Designing a minibinder against a PadR family transcriptional regulator

The surface covered here is mostly helical. It runs along the last helix of the target, a PadR family transcriptional regulator from the Bacteroidota/Chlorobiota group, and takes in part of the first. Nonpolar side chains line the middle, with charged ones at the edges. The binder has 77 residues in three helices. None of these binders has been made or assayed, so all structures and outcomes are computed predictions.

Target sequence: MNQSLCKFFILRALYDEPLHGYGVTRAVDEQTDGFCVPTEGTVYPILREFKECGCAEATEETHNGRQRKVYRLTEKGRRAFERGVEVWRDALEHVERASETVAT

Starting binder: DKEELEKIKKIFSRFFLEFVFDFTLKEIASDDGKTSRKEILKKGAKQAYSKIKKYLKGNEELRKFLEALYEEVLKQI

This is the structural model for those sequences.
Amino acid sequence: MNQSLCKFFILRALYDEPLHGYGVTRAVDEQTDGFCVPTEGTVYPILREFKECGCAEATEETHNGRQRKVYRLTEKGRRAFERGVEVWRDALEHVERASETVAT
Amino acid sequence: DKEELEKIKKIFSRFFLEFVFDFTLKEIASDDGKTSRKEILKKGAKQAYSKIKKYLKGNEELRKFLEALYEEVLKQI
Repeated sequence: MNQSLCKFFILRALYDEPLHGYGVTRAVDEQTDGFCVPTEGTVYPILREFKECGCAEATEETHNGRQRKVYRLTEKGRRAFERGVEVWRDALEHVERASETVAT
Repeated sequence: DKEELEKIKKIFSRFFLEFVFDFTLKEIASDDGKTSRKEILKKGAKQAYSKIKKYLKGNEELRKFLEALYEEVLKQI
């Protein structure tokens, strides 16, 4: 459904700060006012993809006697997000102009 | 009719934006980094066009409209 949108907001959330997996789901939920409600089943495959491409990394941290993974964007991931936003804005502008030109 | 044409515009825009964003992330992630912004945009538009065209088999009026929209997007890129 909105997989590209979920990827965008996950990147946006990690662009702001490192987060553990639950923190990512909360941040996306808050940023979209509940429109994009990711689950662990949605978020972790995307985080895995980002790790495999070198855009994100995870470190083990101990919190209250438990280990948990904290995710953060690499420098490559931050540049990827910034470039993606730029290209996305260009695409939106092009399609909006084209739609107006071919309007009937 | 106009309602169907508006649906084609919206669907094209959605797929175009999705493909461009996904492709941009993959290109940067692979460190190949050689694909220009213009090439990314053209590739995304072509993928959106091709995907929707398959859905419109047998409807030449909507297919011609889709082609005109796609060609106009290419012209502006």

Each variant is built on the best design so far and compared with it. Mutations are always in the binder.

The first variant changes S to A at position 13, D to Q at 22 and L to V at 25, and is far inferior by the score. Originally, the binder's S13 touches target V95, its D22 forms a salt bridge with target K7, and its L25 contacts target L11 and A80. The variant has no reliable placement, so no single loss can be blamed.

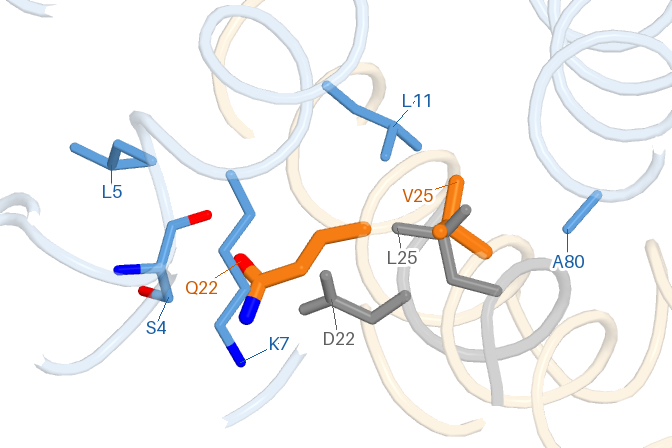
D to Q at 22 and L to V at 25 near target K7, L11 and A80, with old side chains gray, new ones orange and target residues blue. Throughout, dashed lines are the polar contacts of just the one model drawn; the discussion ignores those that don't recur across predictions.

Changing E to Y at position 18, R to H at 37 and Q to N at 76 gives an inferior design, again without a dependable binding pose. The binder's R37 pairs with target E86 and D90, which a shorter, mostly neutral histidine would struggle to do, though the other mutations may also matter.

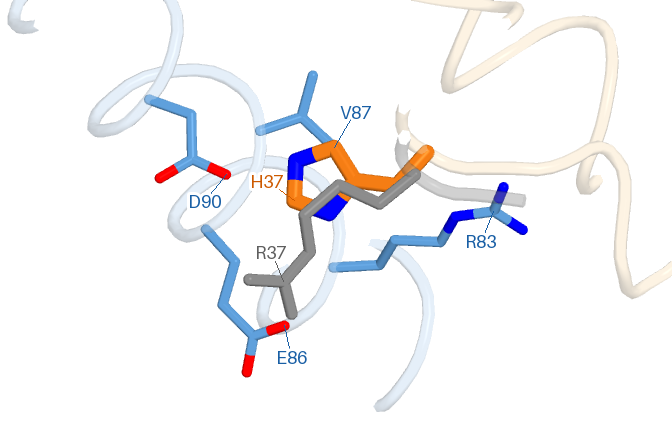
R to H at 37, with target R83, E86 and D90.

V to S at position 20, on its own, is superior by the score and becomes the best design so far. Valine rests against target V87 and A91, whereas serine only grazes V87. Elsewhere, binder E18 gains a hydrogen bond to target N2 and binder F21 reaches target K7, while two other contacts lapse. Perhaps the smaller residue lets the helix settle differently.

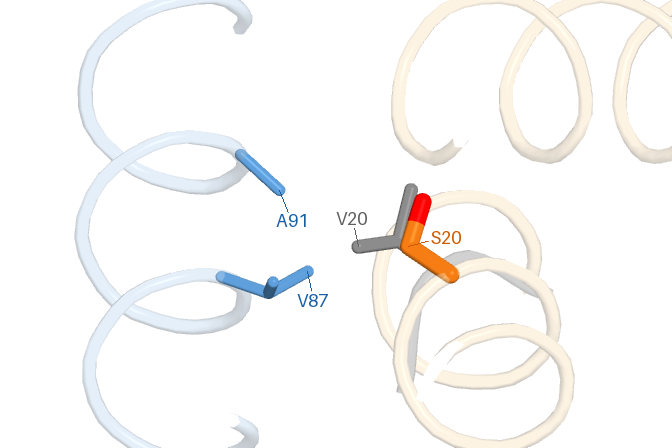
V to S at 20, with target V87 and A91.

With F to H at position 16, F to L at 21 and A to Q at 29, the design is far inferior and cannot be placed with confidence. The replaced residues cover target A91 and V95, the patch around F8 and W88, and C53, respectively. Polar side chains may suit the first and last sites poorly.

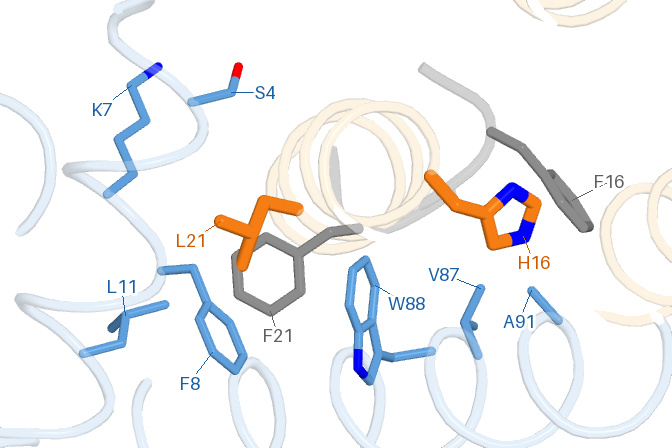
F to L at 21 and F to H at 16, with target F8, W88 and A91.

Next come T to V at position 24, A to K at 68 and E to A at 72, which together are superior and carried forward. Valine keeps threonine's contacts with target R83 and V87 and adds G84, plausibly because a methyl fits there better than a hydroxyl. Position 68 still touches target V102, and position 72 retains only target A98. The credit cannot be divided.

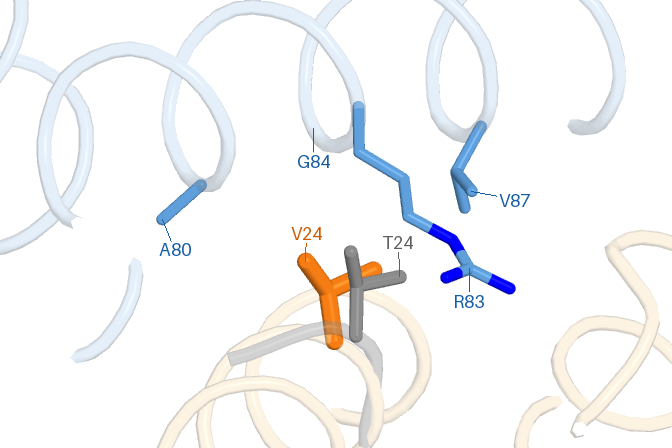
T to V at 24, with target R83, G84 and V87.

F to N at position 19 proves inferior. Neither side chain touches the target consistently, so direct contacts do not explain this. Contacts shift elsewhere, including loss of a salt bridge from binder K9 to target E96, and the phenylalanine may be supporting the binder's own fold.

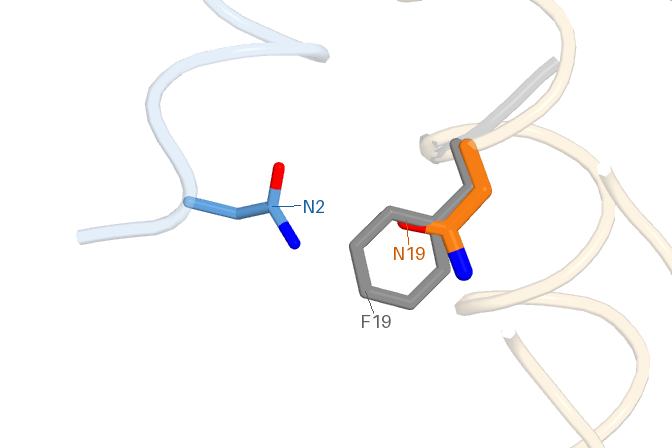
F to N at 19, with target N2.

A variant with S to Q at position 13, L to F at 25 and L to V at 69 is far inferior by the score. Glutamine gains contact with target L92 and V95, and position 25 trades target K7 for F50. Valine gives up leucine's hold on target A98 and S99, and binder F12 loses target V95. Together these suggest a shifted fit.

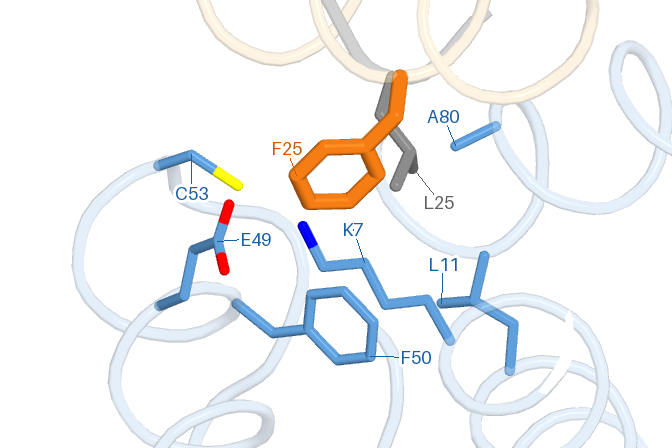
L to F at 25, with target K7, L11 and F50.

Combining S to T at position 20, L to G at 41 and Q to L at 76 is far inferior, and no credible pose emerges. Glycine removes the side chain that covers target V87 and A91 and tends to destabilize helices, making it one possible cause.

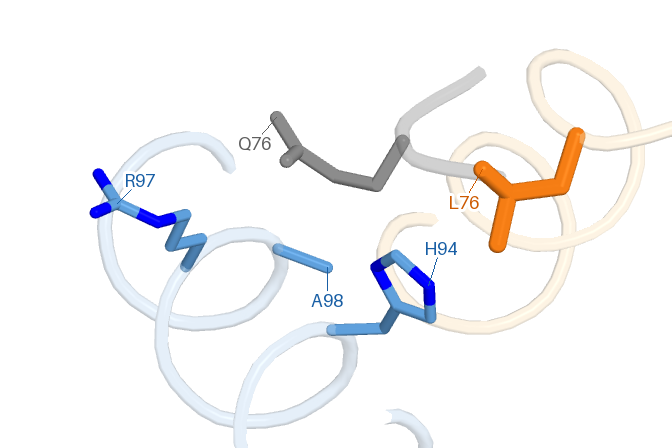
Q to L at 76, overlaid on the earlier pose, with target H94, R97 and A98.

S to A at position 36, L to F at 41 and Q to L at 76 likewise give a far inferior design of uncertain placement. Binder S36 hardly reaches target R83, but binder Q76 lies against target H94, R97 and A98, a partly polar patch that may disfavor leucine. Since position 41 also changes both times, that remains a guess.

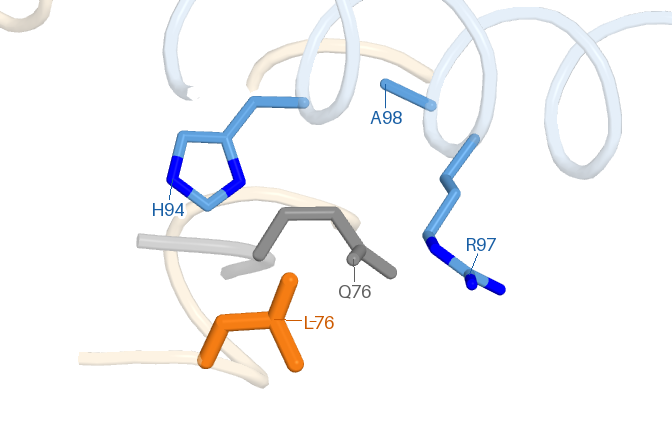
Q to L at 76, overlaid on the earlier pose, with target H94, R97 and A98.

The single mutation F to I at position 12 is far inferior. Phenylalanine lies against target V95, and with isoleucine the complex is no longer reliably predicted. The ring's reach or shape probably matters beyond simple hydrophobicity.

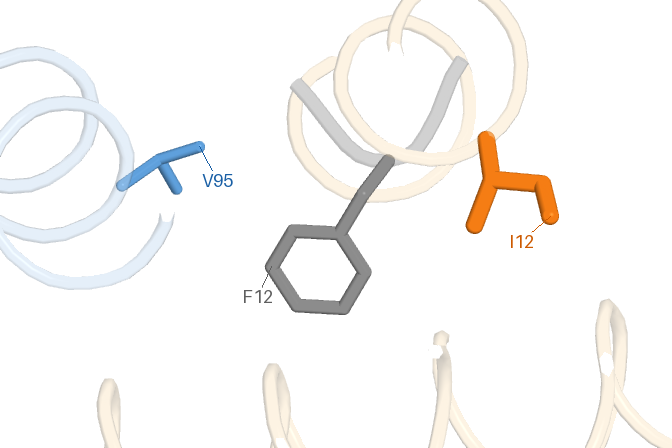
F to I at 12, with target V95.

The score puts L to K at position 17, K to N at 68 and L to E at 69 far below the best design so far, with no trustworthy pose. The two leucines contact target W88 and L92, and A98 and S99, respectively. Burying charges on these uncharged patches is likely costly.

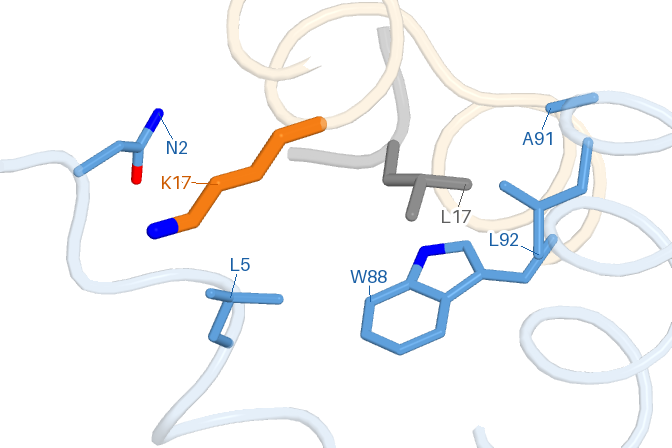
L to K at 17, overlaid on the earlier pose, with target W88, A91 and L92.

F to N at position 21 is inferior. The ring spans target S4, K7, F8, L11, G84 and W88, while asparagine merely brushes the area, and hydrogen bonds to target W88 and S4 from other binder residues disappear. A small polar group apparently leaves this hydrophobic site underfilled.

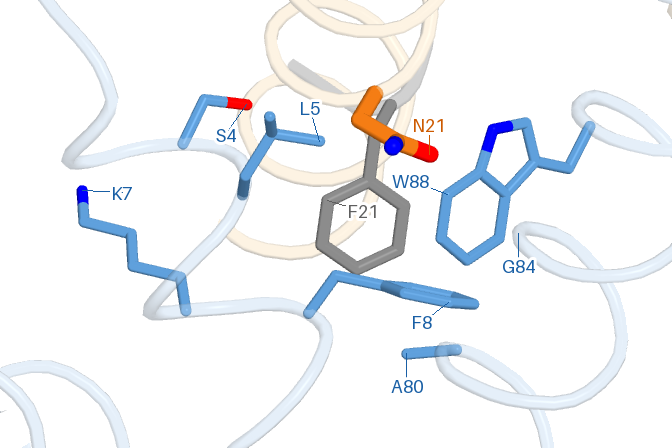
F to N at 21, with target F8, G84 and W88.

L to V at position 17, F to L at 21 and Q to E at 76 make a superior variant, now the best design so far. Valine still contacts target W88 and L92, and leucine keeps target F8, G84 and W88, so position 21 need not be aromatic. Glutamate retains glutamine's contacts and may complement target R97, although no salt bridge is seen. Which mutation helps is unresolved.

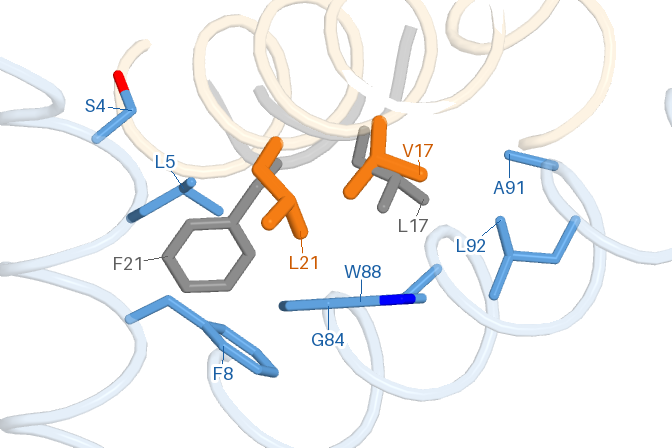
F to L at 21 and L to V at 17, with target F8, W88 and L92.

Changing L to R at position 41, K to A at 68 and E to D at 76 is far inferior by the score and leaves the pose undetermined. Arginine brings charge to a position facing target A91, while the shorter alanine and aspartate may fall short of target V102 and R97.

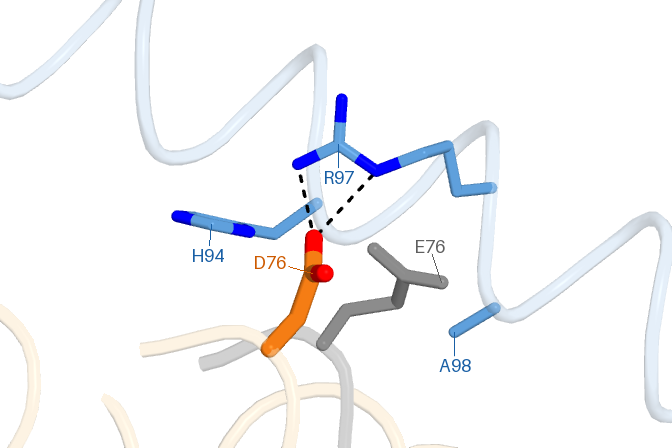
E to D at 76, with target H94, R97 and A98.

V to K at position 24, I to H at 28 and I to V at 77 also yield a far inferior design with no convincing placement. Lysine could be repelled by target R83, which valine rests against. The isoleucines contact target K76 and A80, and H94, respectively, and their replacement may contribute.

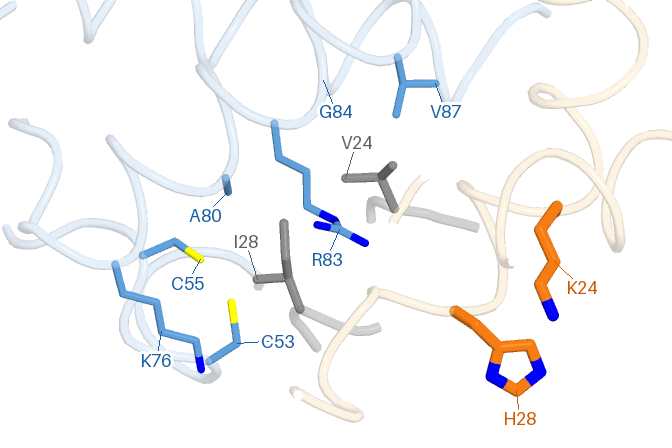
V to K at 24 and I to H at 28, overlaid on the earlier pose, with target K76, A80, R83 and V87.

D to E at position 22 leaves the score about level and is not kept. Aspartate's hydrogen bond to target S4 gives way to a glancing contact, suggesting that this bond contributes little.

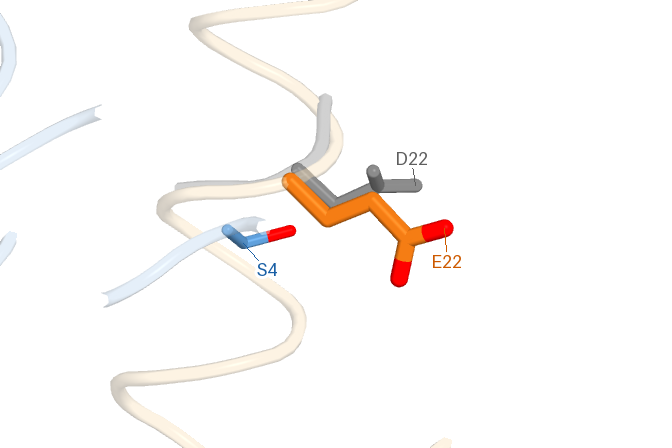
D to E at 22, with target S4.

E to A at position 4 is neither superior nor inferior to any clear degree, and is set aside. Neither residue makes lasting contact with the target.

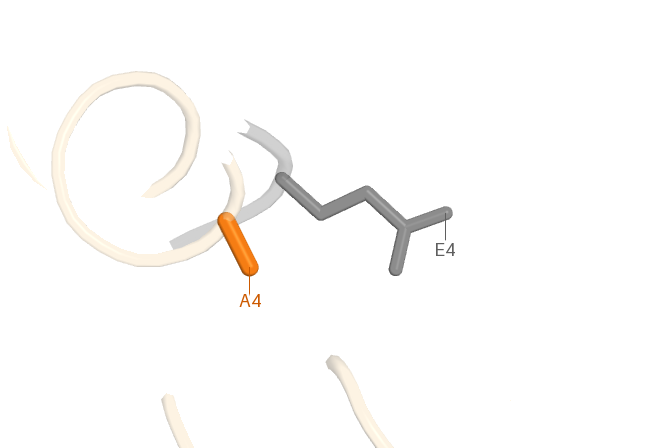
E to A at 4, with no target residue close enough to draw.

V to I at position 24 comes out roughly even, so valine stays. Both side chains contact target R83 and V87, and the extra carbon seems to be tolerated without benefit.

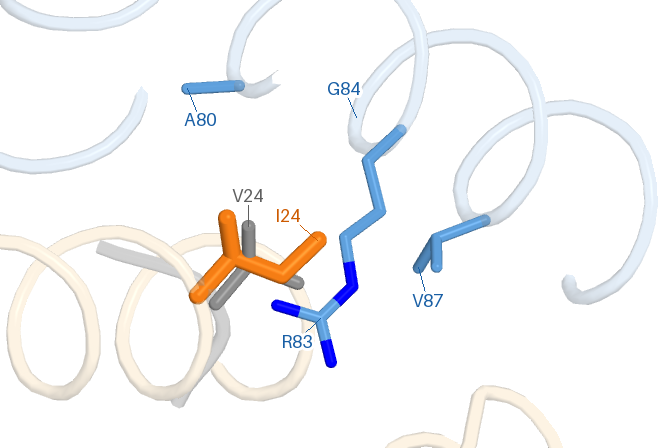
V to I at 24, with target R83 and V87.

L to F at position 25, this time alone, is superior by the score and is kept. Leucine touches target S4 and K7, and phenylalanine adds F8 and L11, possibly filling space opened when binder position 21 became leucine. Its earlier appearance in a far inferior variant involved different companion mutations and a different parent.

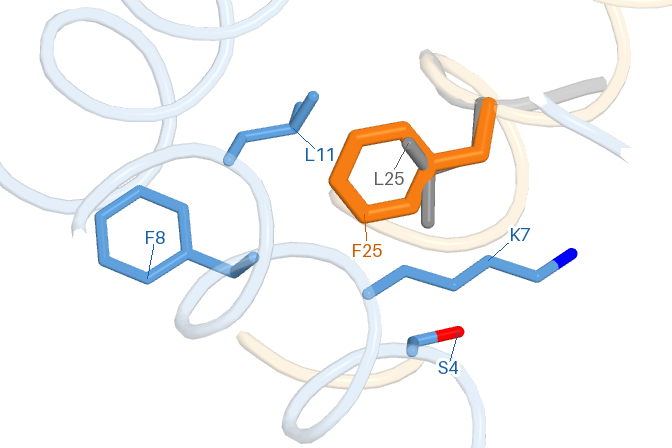
L to F at 25, with target S4, K7, F8 and L11.

This design is the best overall, far superior to the start by the score, with a confidently predicted interface. It carries V17, S20, L21, V24, F25, K68, A72 and E76 as its mutations.

Final binder: DKEELEKIKKIFSRFFVEFSLDFVFKEIASDDGKTSRKEILKKGAKQAYSKIKKYLKGNEELRKFLEKLYEAVLKEI

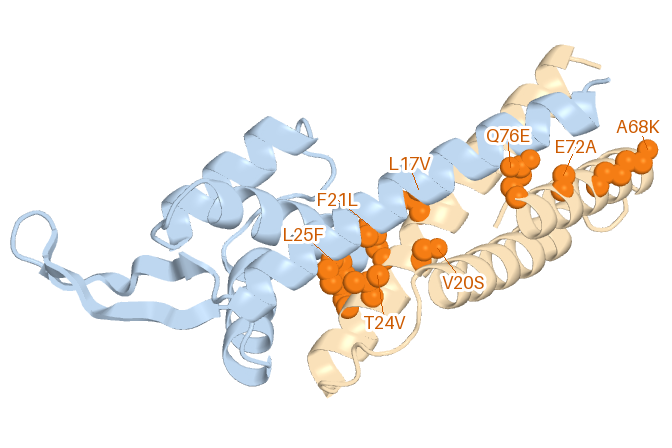
The final complex, with target pale blue, binder pale orange and mutated side chains as orange spheres.

The predictions favor a hydrophobic face on the binder's first helix. That means phenylalanine at 12 and 16 over target V95, an aliphatic residue at 17 against target W88 and L92, leucine at 21 with phenylalanine at 25 around target F8, and valine or isoleucine at 24 against target V87. Serine is preferred to valine at 20, and phenylalanine to asparagine at 19.

Around this face, the modelled interface keeps leucines at binder positions 41 and 69, against target A91 and A98, and glutamate at 76 beside target R97. Salt bridges join binder K9 to target E96, binder D31 to target K76, and binder R37 to target E86 and D90, though none is varied alone. For predicted binding, avoid isoleucine at 12 and asparagine at 21. Charges at 17, 24, 41 and 69 also look unfavorable, but that evidence comes only from combined mutations.